Target: protein-disulfide reductase from Rotaria sp. Silwood1

Target sequence: MATTLNELLGEQLLQHNESGDETSQIPTNQLNGKTIALYFSVHWCGPNRDFTPIFAEIFKKVDNEIKDKLDVVFISYDPDQASFDEYFKEMPWKALPFSDRDRSKALAKKFNIGDIACLIVLSPTCETITSDGIDEVRVSPDEALRRWTQGKRLFWSREPREGEFTWKRITCNQCFMNPFIGTRHGLTVF

Starting minibinder sequence: SKLEERIERIKEVIEEYKEAGAVELEFPSGEVLIVTKSDPEFDKVLKQIYKQMVESVKEIYKEQ

The two are predicted to dock like this:
């Protein structure tokens, strides 16, 4: 039985109004049928802190065909509501309400988040298409987003052969483990 | 070219892996291994990641 988007993200998400000076809640089920990129991020920390403005420009310029099939949801690990509000202003997409701290922690655990920022791309049935969304956007953004709407990832679309592997970047202890995403059980980076 | 541009972006991504200082690998056997900067194999692992990224991008441009 597939997980529904509402089970995953709750009943309401935030979006900006047209002027960008206010936010409003919308029903999560408005995203039903779309490819969903979950953007796990914190404003001032992490090895990918420059990624938000890069991805925002890409998302704003993407063809309407792709925008009709793809949405992005910011999952914040900022320390408070004010920090969340400031950071979300840089983003043209949707967000998990900041007050839902239990869900943000559960999502980080569910997707085994090892590094912030992280972009996890889900099919319309909430199956993982790629966990390497940041790398894919950095390397070939137009092709990556297009492939995601087709259920395809940019990297590792086939099984690894002998001598190959799949990988994910993990944050070392010196970079930090954000206390709002929780500790990944059993993972020691040093 | 587009391919050359993408390969240059891959090099930049690999530098970010180097700065991050650790990767988790999963092999076809299902074995999971964490490799950090202190491991003498770290640079070799990053070279293999680079190779696999380049191969993936080349396959995409072949499809086009």
């Amino acid at each position: 039985m597939a997980t529904t988007l509402n089970e995953l993200l709750g009943e309401q998400l935030l979006q900006h109004n047209e002027s960008g000076d206010e936010t409003s809640q919308i029903p999560t089920n408005q995203l039903n049928g779309k490819t969903i990129a979950l953007y796990f991020s914190v404003h001032w920390c992490g090895p990918n802190r420059d990624f938000t403005p890069i991805f925002a420009e890409i998302f704003k310029k993407v063809d309407n065909e792709i925008k009709d099939k793809l949405d992005v949801v910011f999952i914040s690990y900022d320390p408070d509501q004010a920090s969340f509000d400031e950071y979300f202003k840089e983003m043209p997409w949707k967000a998990l309400p900041f007050s839902d701290r239990d869900r943000s922690k559960a999502l980080a655990k569910k997707f085994n988040i090892g590094d912030i920022a992280c972009l996890i791309v889900l099919s319309p049935t909430c199956e993982t298409i790629t966990s390497d969304g940041i790398d894919e956007v950095r390397v070939s953004p137009d092709e990556a987003l297009r492939r995601w709407t087709q259920g395809k990832r940019l990297f590792w679309s086939r099984e690894p052969r002998e001598g190959e592997f799949t990988w994910k970047r993990i944050t070392c202890n010196q970079c930090f483990m954000n206390p709002f995403i929780g500790t990944r059980h059993g993972l020691t980076v040093f | 070219s587009k391919l050359e541009e993408r390969i240059e972006r891959i090099k930049e991504v690999i530098e970010e892996y180097k700065e991050a200082g650790a990767v988790e690998l999963e092999f076809p056997s299902g074995e999971v291994l964490i490799v950090t900067k202190s491991d003498p194999e770290f640079d070799k692992v990053l070279k293999q990641i680079y190779k696999q990224m380049v191969e993936s991008v080349k396959e995409i441009y072949k499809e086009q």

All structures and binding outcomes here were predicted by computation, not measured.

## Round 1

For R6Y/Q52R/M53R, predicted binding weakened relative to the starting design, which remained the running best. In the binder's first helix, Y6 kept a hydrogen bond to target S140 but lost the arginine's contacts with target V139. In the second helix, R52 formed a salt bridge with target E164 but approached the like charge of target R158. Binder R53 paired with target D132 and D135, yet placed a charge against target F155 and W167, which may suit methionine better. No single edit could be blamed.

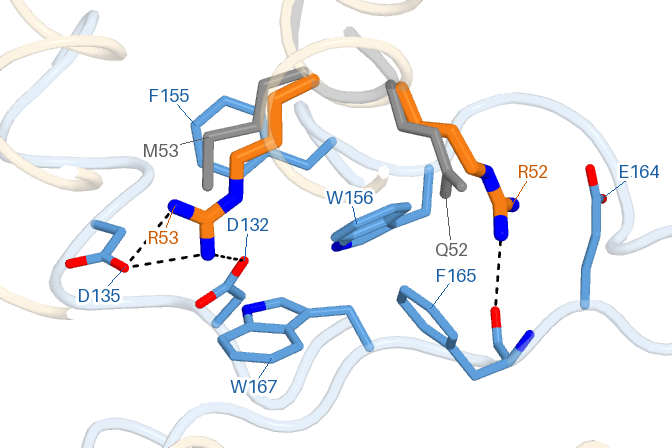
Q52R/M53R near target D132, D135, E164 and W167, with old side chains gray, new ones orange and target residues blue. In every panel, a dashed line is a polar contact in that particular model; some don't hold up in repeat predictions, and the text doesn't count them.

## Round 2

The E24W/E26V/Q52P variant was predicted to bind far more weakly than the running best. Binder strand positions 24 and 26 kept their backbone hydrogen bonds to target K168 and T166. Binder P52, however, lost the glutamine's hydrogen bond to the backbone of target F165, and binder A22 no longer paired with target I170. Proline may have distorted the second helix, although its effect was not isolated.

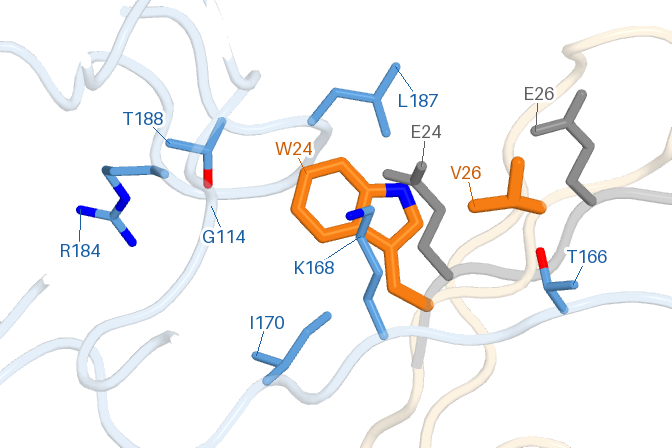
E24W/E26V near target T166, K168, I170 and L187.

## Round 3

With E16D/E24Q/Q52R, the binder was expected to grip the target about as tightly as the running best, and the edits were not kept. The shorter binder D16 retained a salt bridge with target R138 but not R169, and binder Q24 lost contact with target I170. Binder R52 again paired with target E164, suggesting that Q52R alone did not account for the decline in round 1.

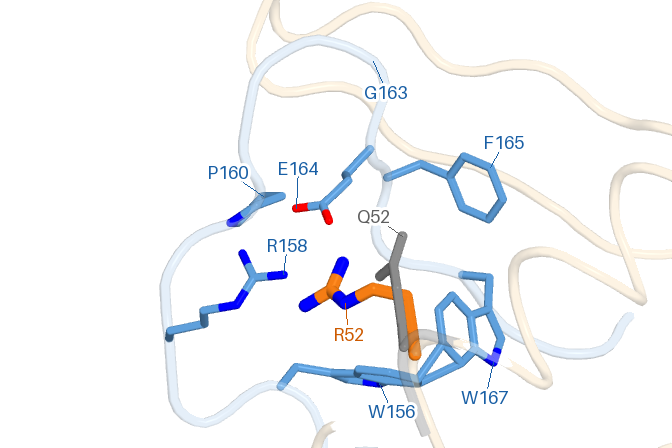
Q52R near target W156, R158, E164 and W167.

## Round 4

For V13S/E16L/A20S, computed binding fell below that of the running best. Binder S13 exchanged valine's packing against target D135 and R138 for a hydrogen bond to D135, and binder S20 bonded to the backbone of target I170. Binder L16 still touched target R138 and R169 but could not form salt bridges. The new hydrogen bonds apparently did not repay the lost packing and charge pairing.

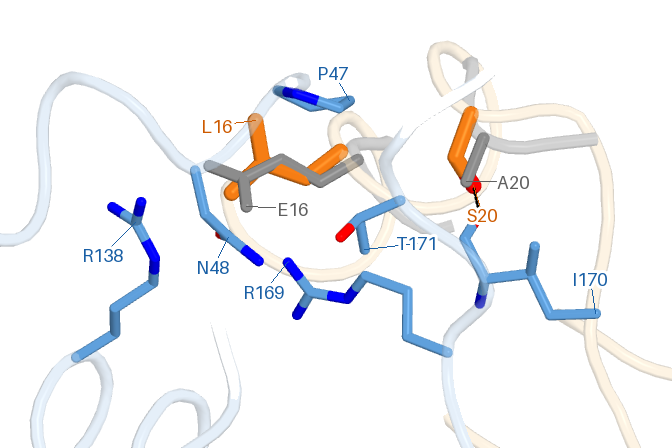
E16L/A20S near target R138, R169, I170 and T171.

## Round 5

The V23D/E24D/S56I variant was predicted to bind far more weakly than the running best. It could not be placed reliably, so its contacts were unknown. Previously, binder V23 had only grazed the target, binder E24 had paired with the backbone of target K168, and binder S56 had rested against target F155. Adjacent aspartates may have destabilized the strand, or isoleucine may have crowded F155.

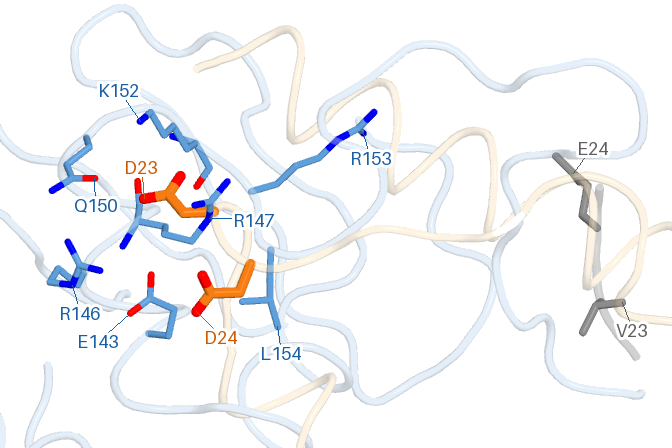
V23D/E24D laid onto the earlier design's pose, with target E143, R146, R147 and L154.

## Round 6

Once E26K was made, the modelled grip was about as tight as that of the running best, which stayed in place. Binder K26 kept the backbone hydrogen bond to target T166, and binder E24 gained a salt bridge with target K168. Tolerance of a charge reversal suggested that the main chain mattered more than charge here.

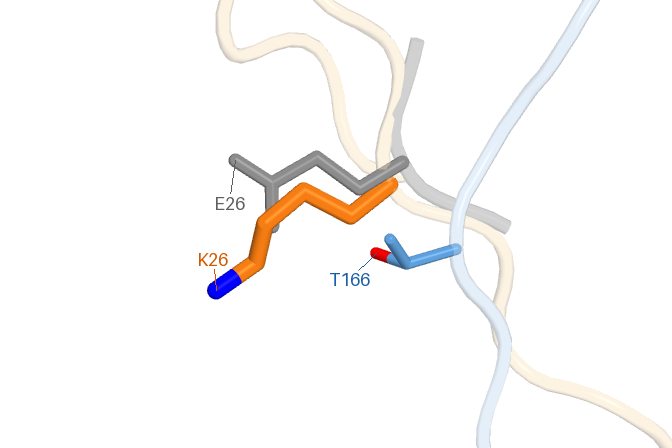
E26K beside target T166.

## Round 7

For E26N, predicted binding was essentially unchanged relative to the running best, and the edit was not kept. The backbone bond to target T166 again survived. Binder A20, A22 and Q52 lost interactions with target R169, I170 and E164, respectively, at no evident cost.

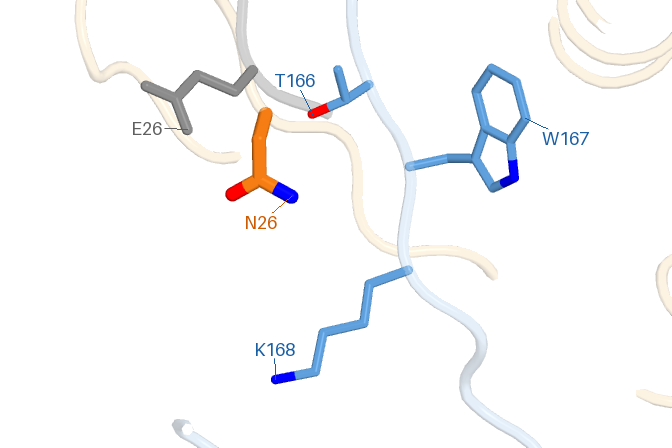
E26N near target T166, W167 and K168.

## Round 8

The A20P/E24D/Q48R variant was computed to bind far more weakly than the running best, and no dependable binding arrangement emerged. The original residues had contacted target R169, K168 and F165, respectively. Proline could have disrupted the first helix, and aspartate is a poor strand former. E24D also featured in round 5, but was never tested alone.

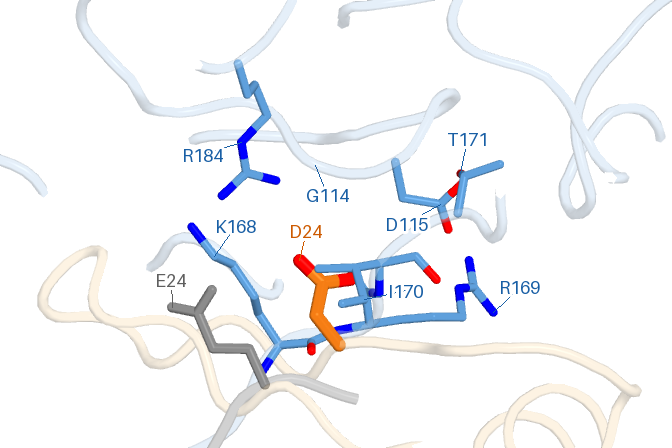
E24D laid onto the earlier design's pose, near target K168, I170 and R184.

## Round 9

Once L25W was made, the binder was expected to hold the target far more loosely than the running best did. Binder L25 had lain against target F165, between the strand positions that bonded to the target backbone. The variant's placement was uncertain, but tryptophan was probably too bulky for this space.

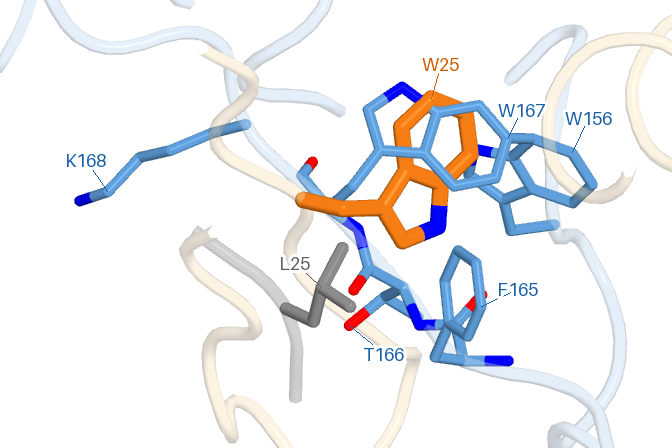
L25W laid onto the earlier design's pose, near target W156, F165 and W167.

## Round 10

For E16P/Q48S/M53F, predicted binding dropped far below that of the running best, with no trustworthy pose. The edits replaced the binder's salt-bridging E16, its Q48 beside target F165, and its M53 against target F155 and W167. Proline within the first helix was a plausible cause, although the other edits could have contributed.

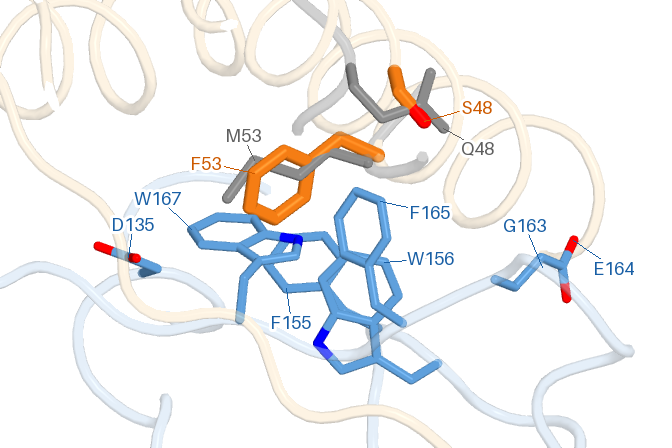
Q48S/M53F with target D135, F155, F165 and W167.

## Round 11

The R6E variant was predicted to bind more strongly than the running best and replaced it. Binder E6 kept contact with target V139 and the hydrogen bond to target S140. The bond to the V139 backbone, formerly made by binder R6, now came from binder R9. Removing a neighboring positive charge may have helped R9 settle there.

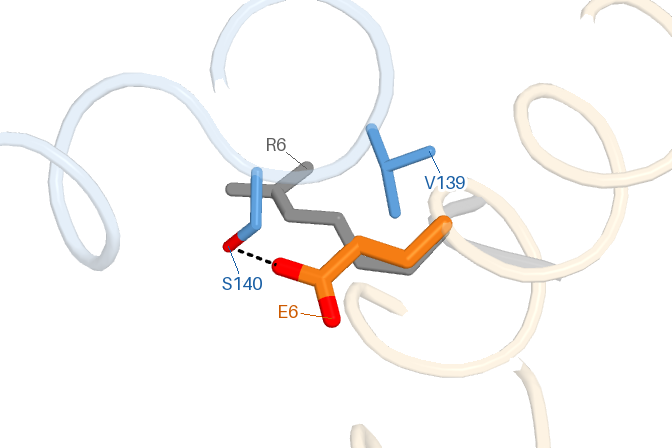
R6E beside target V139 and S140.

## Round 12

With E6I/I10V/E63W, the modelled grip was looser than that of the running best, and the edits were dropped. Binder I6 lost the hydrogen bond to target S140 and scarcely reached the surface, while binder V10 still touched target V139. Binder W63 gave up the salt bridge with target R147 and found no stable partner. Either polar loss could have contributed.

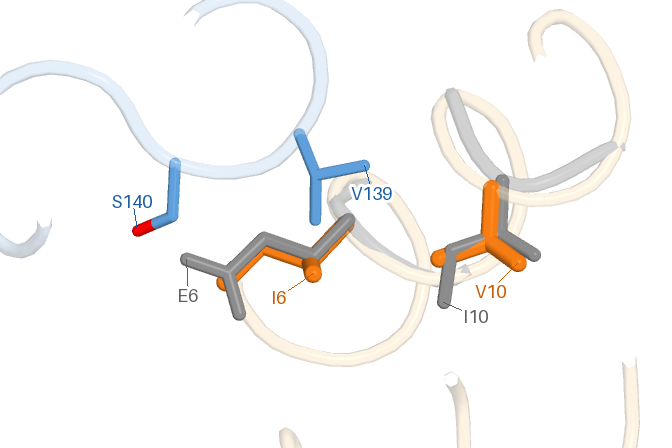
E6I/I10V beside target V139 and S140.

## Round 13

For F27Y/Q52I/V57L, predicted binding improved relative to the running best, and all three edits were carried forward. Binder I52 lost the hydrogen bond to target F165 but lay against target W156 and W167. Binder L57 reached target L154, whereas valine had hardly touched the target, and binder Y27 extended its contact from target F165 to G163 and E164. Better hydrophobic coverage may explain the joint gain, which came despite loss of the salt bridge between binder E63 and target R147.

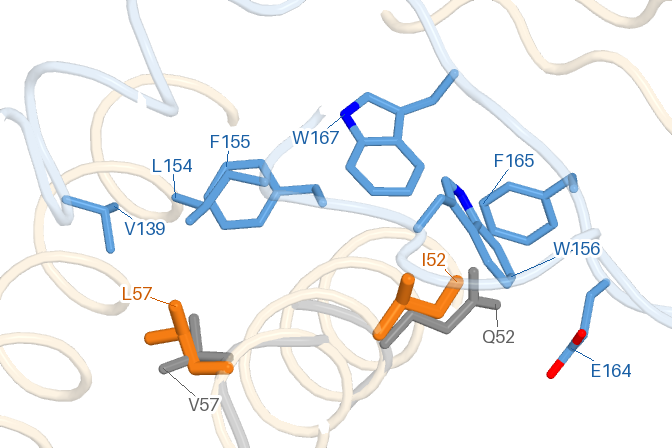
Q52I/V57L near target L154, W156, F165 and W167.

## Round 14

The E16D/E26Y/L33Q variant was computed to bind more strongly than the running best and took its place. Binder Y26 kept the backbone bond and added packing against target T166 and W167. Binder D16 again bridged only to target R138, and position 33 made no lasting target contact before or after. Elsewhere, binder E24 gained a salt bridge with target R184. The tyrosine's packing was a plausible but unisolated source of the gain.

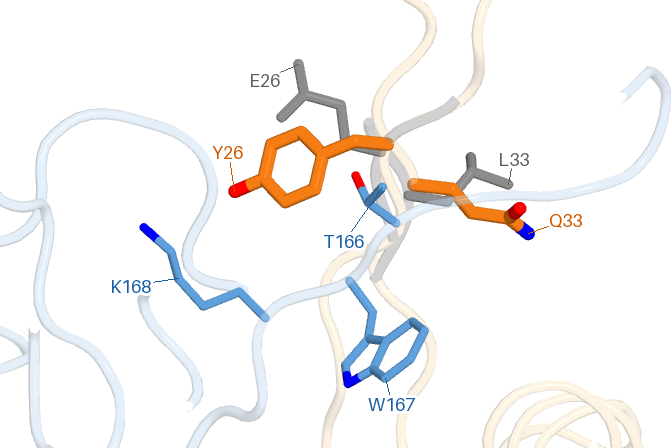
E26Y/L33Q with target T166, W167 and K168.

## Round 15

Once R9E was made, the binder was expected to grip more loosely than the running best, and the edit was discarded. Binder E9 gained a salt bridge with target R138 but lost the arginine's hydrogen bonds to the backbone of target R138 and V139. Glutamate's side chain cannot donate to backbone carbonyls, which probably outweighed the charge pairing.

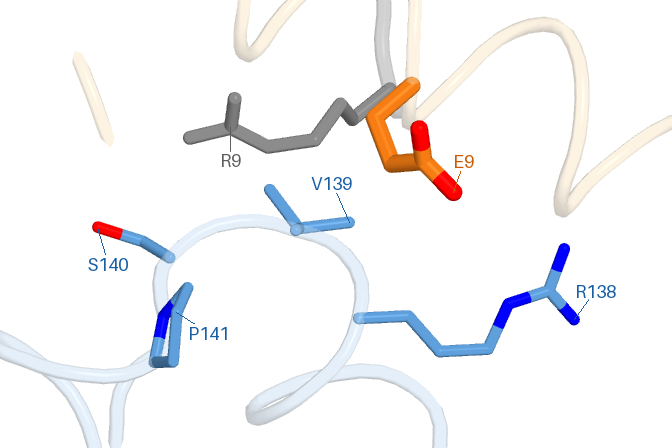
R9E near target R138, V139 and S140.

## Final design and target preferences

The best design carried R6E/E16D/E26Y/F27Y/L33Q/Q52I/V57L and was predicted to bind far more strongly than the start, with a confidently modelled interface.

Final sequence: SKLEEEIERIKEVIEDYKEAGAVELYYPSGEVQIVTKSDPEFDKVLKQIYKIMVESLKEIYKEQ

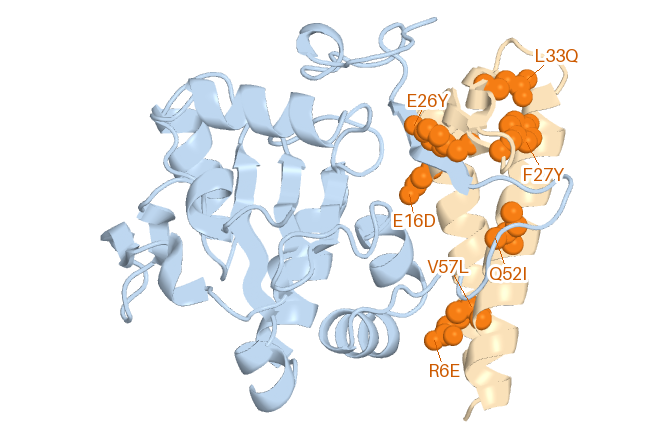
The final complex, with the target pale blue, the binder pale orange and side chains that differ from the start as orange spheres.

The predictions favored a binder strand whose positions 22, 24 and 26 paired with the backbone of target I170, K168 and T166. Position 26 tolerated either charge and held tyrosine in the best design. The target's hydrophobic patch of L154, F155, W156, F165 and W167 suited moderately sized nonpolar side chains, namely binder L25, I49, I52, M53 and L57.

Along the binder's first helix, the predictions favored glutamate at 6 beside target S140, arginine at 9 for the backbone of target R138 and V139, and an acidic residue at 16 for R138. Binder Y17 bonded to target D135 and W167 but was never varied.

The clearest changes to avoid were tryptophan at binder position 25 and glutamate at 9. Helical prolines and strand aspartates were also disfavored, though only in combined edits. An added salt bridge did not by itself ensure stronger predicted binding.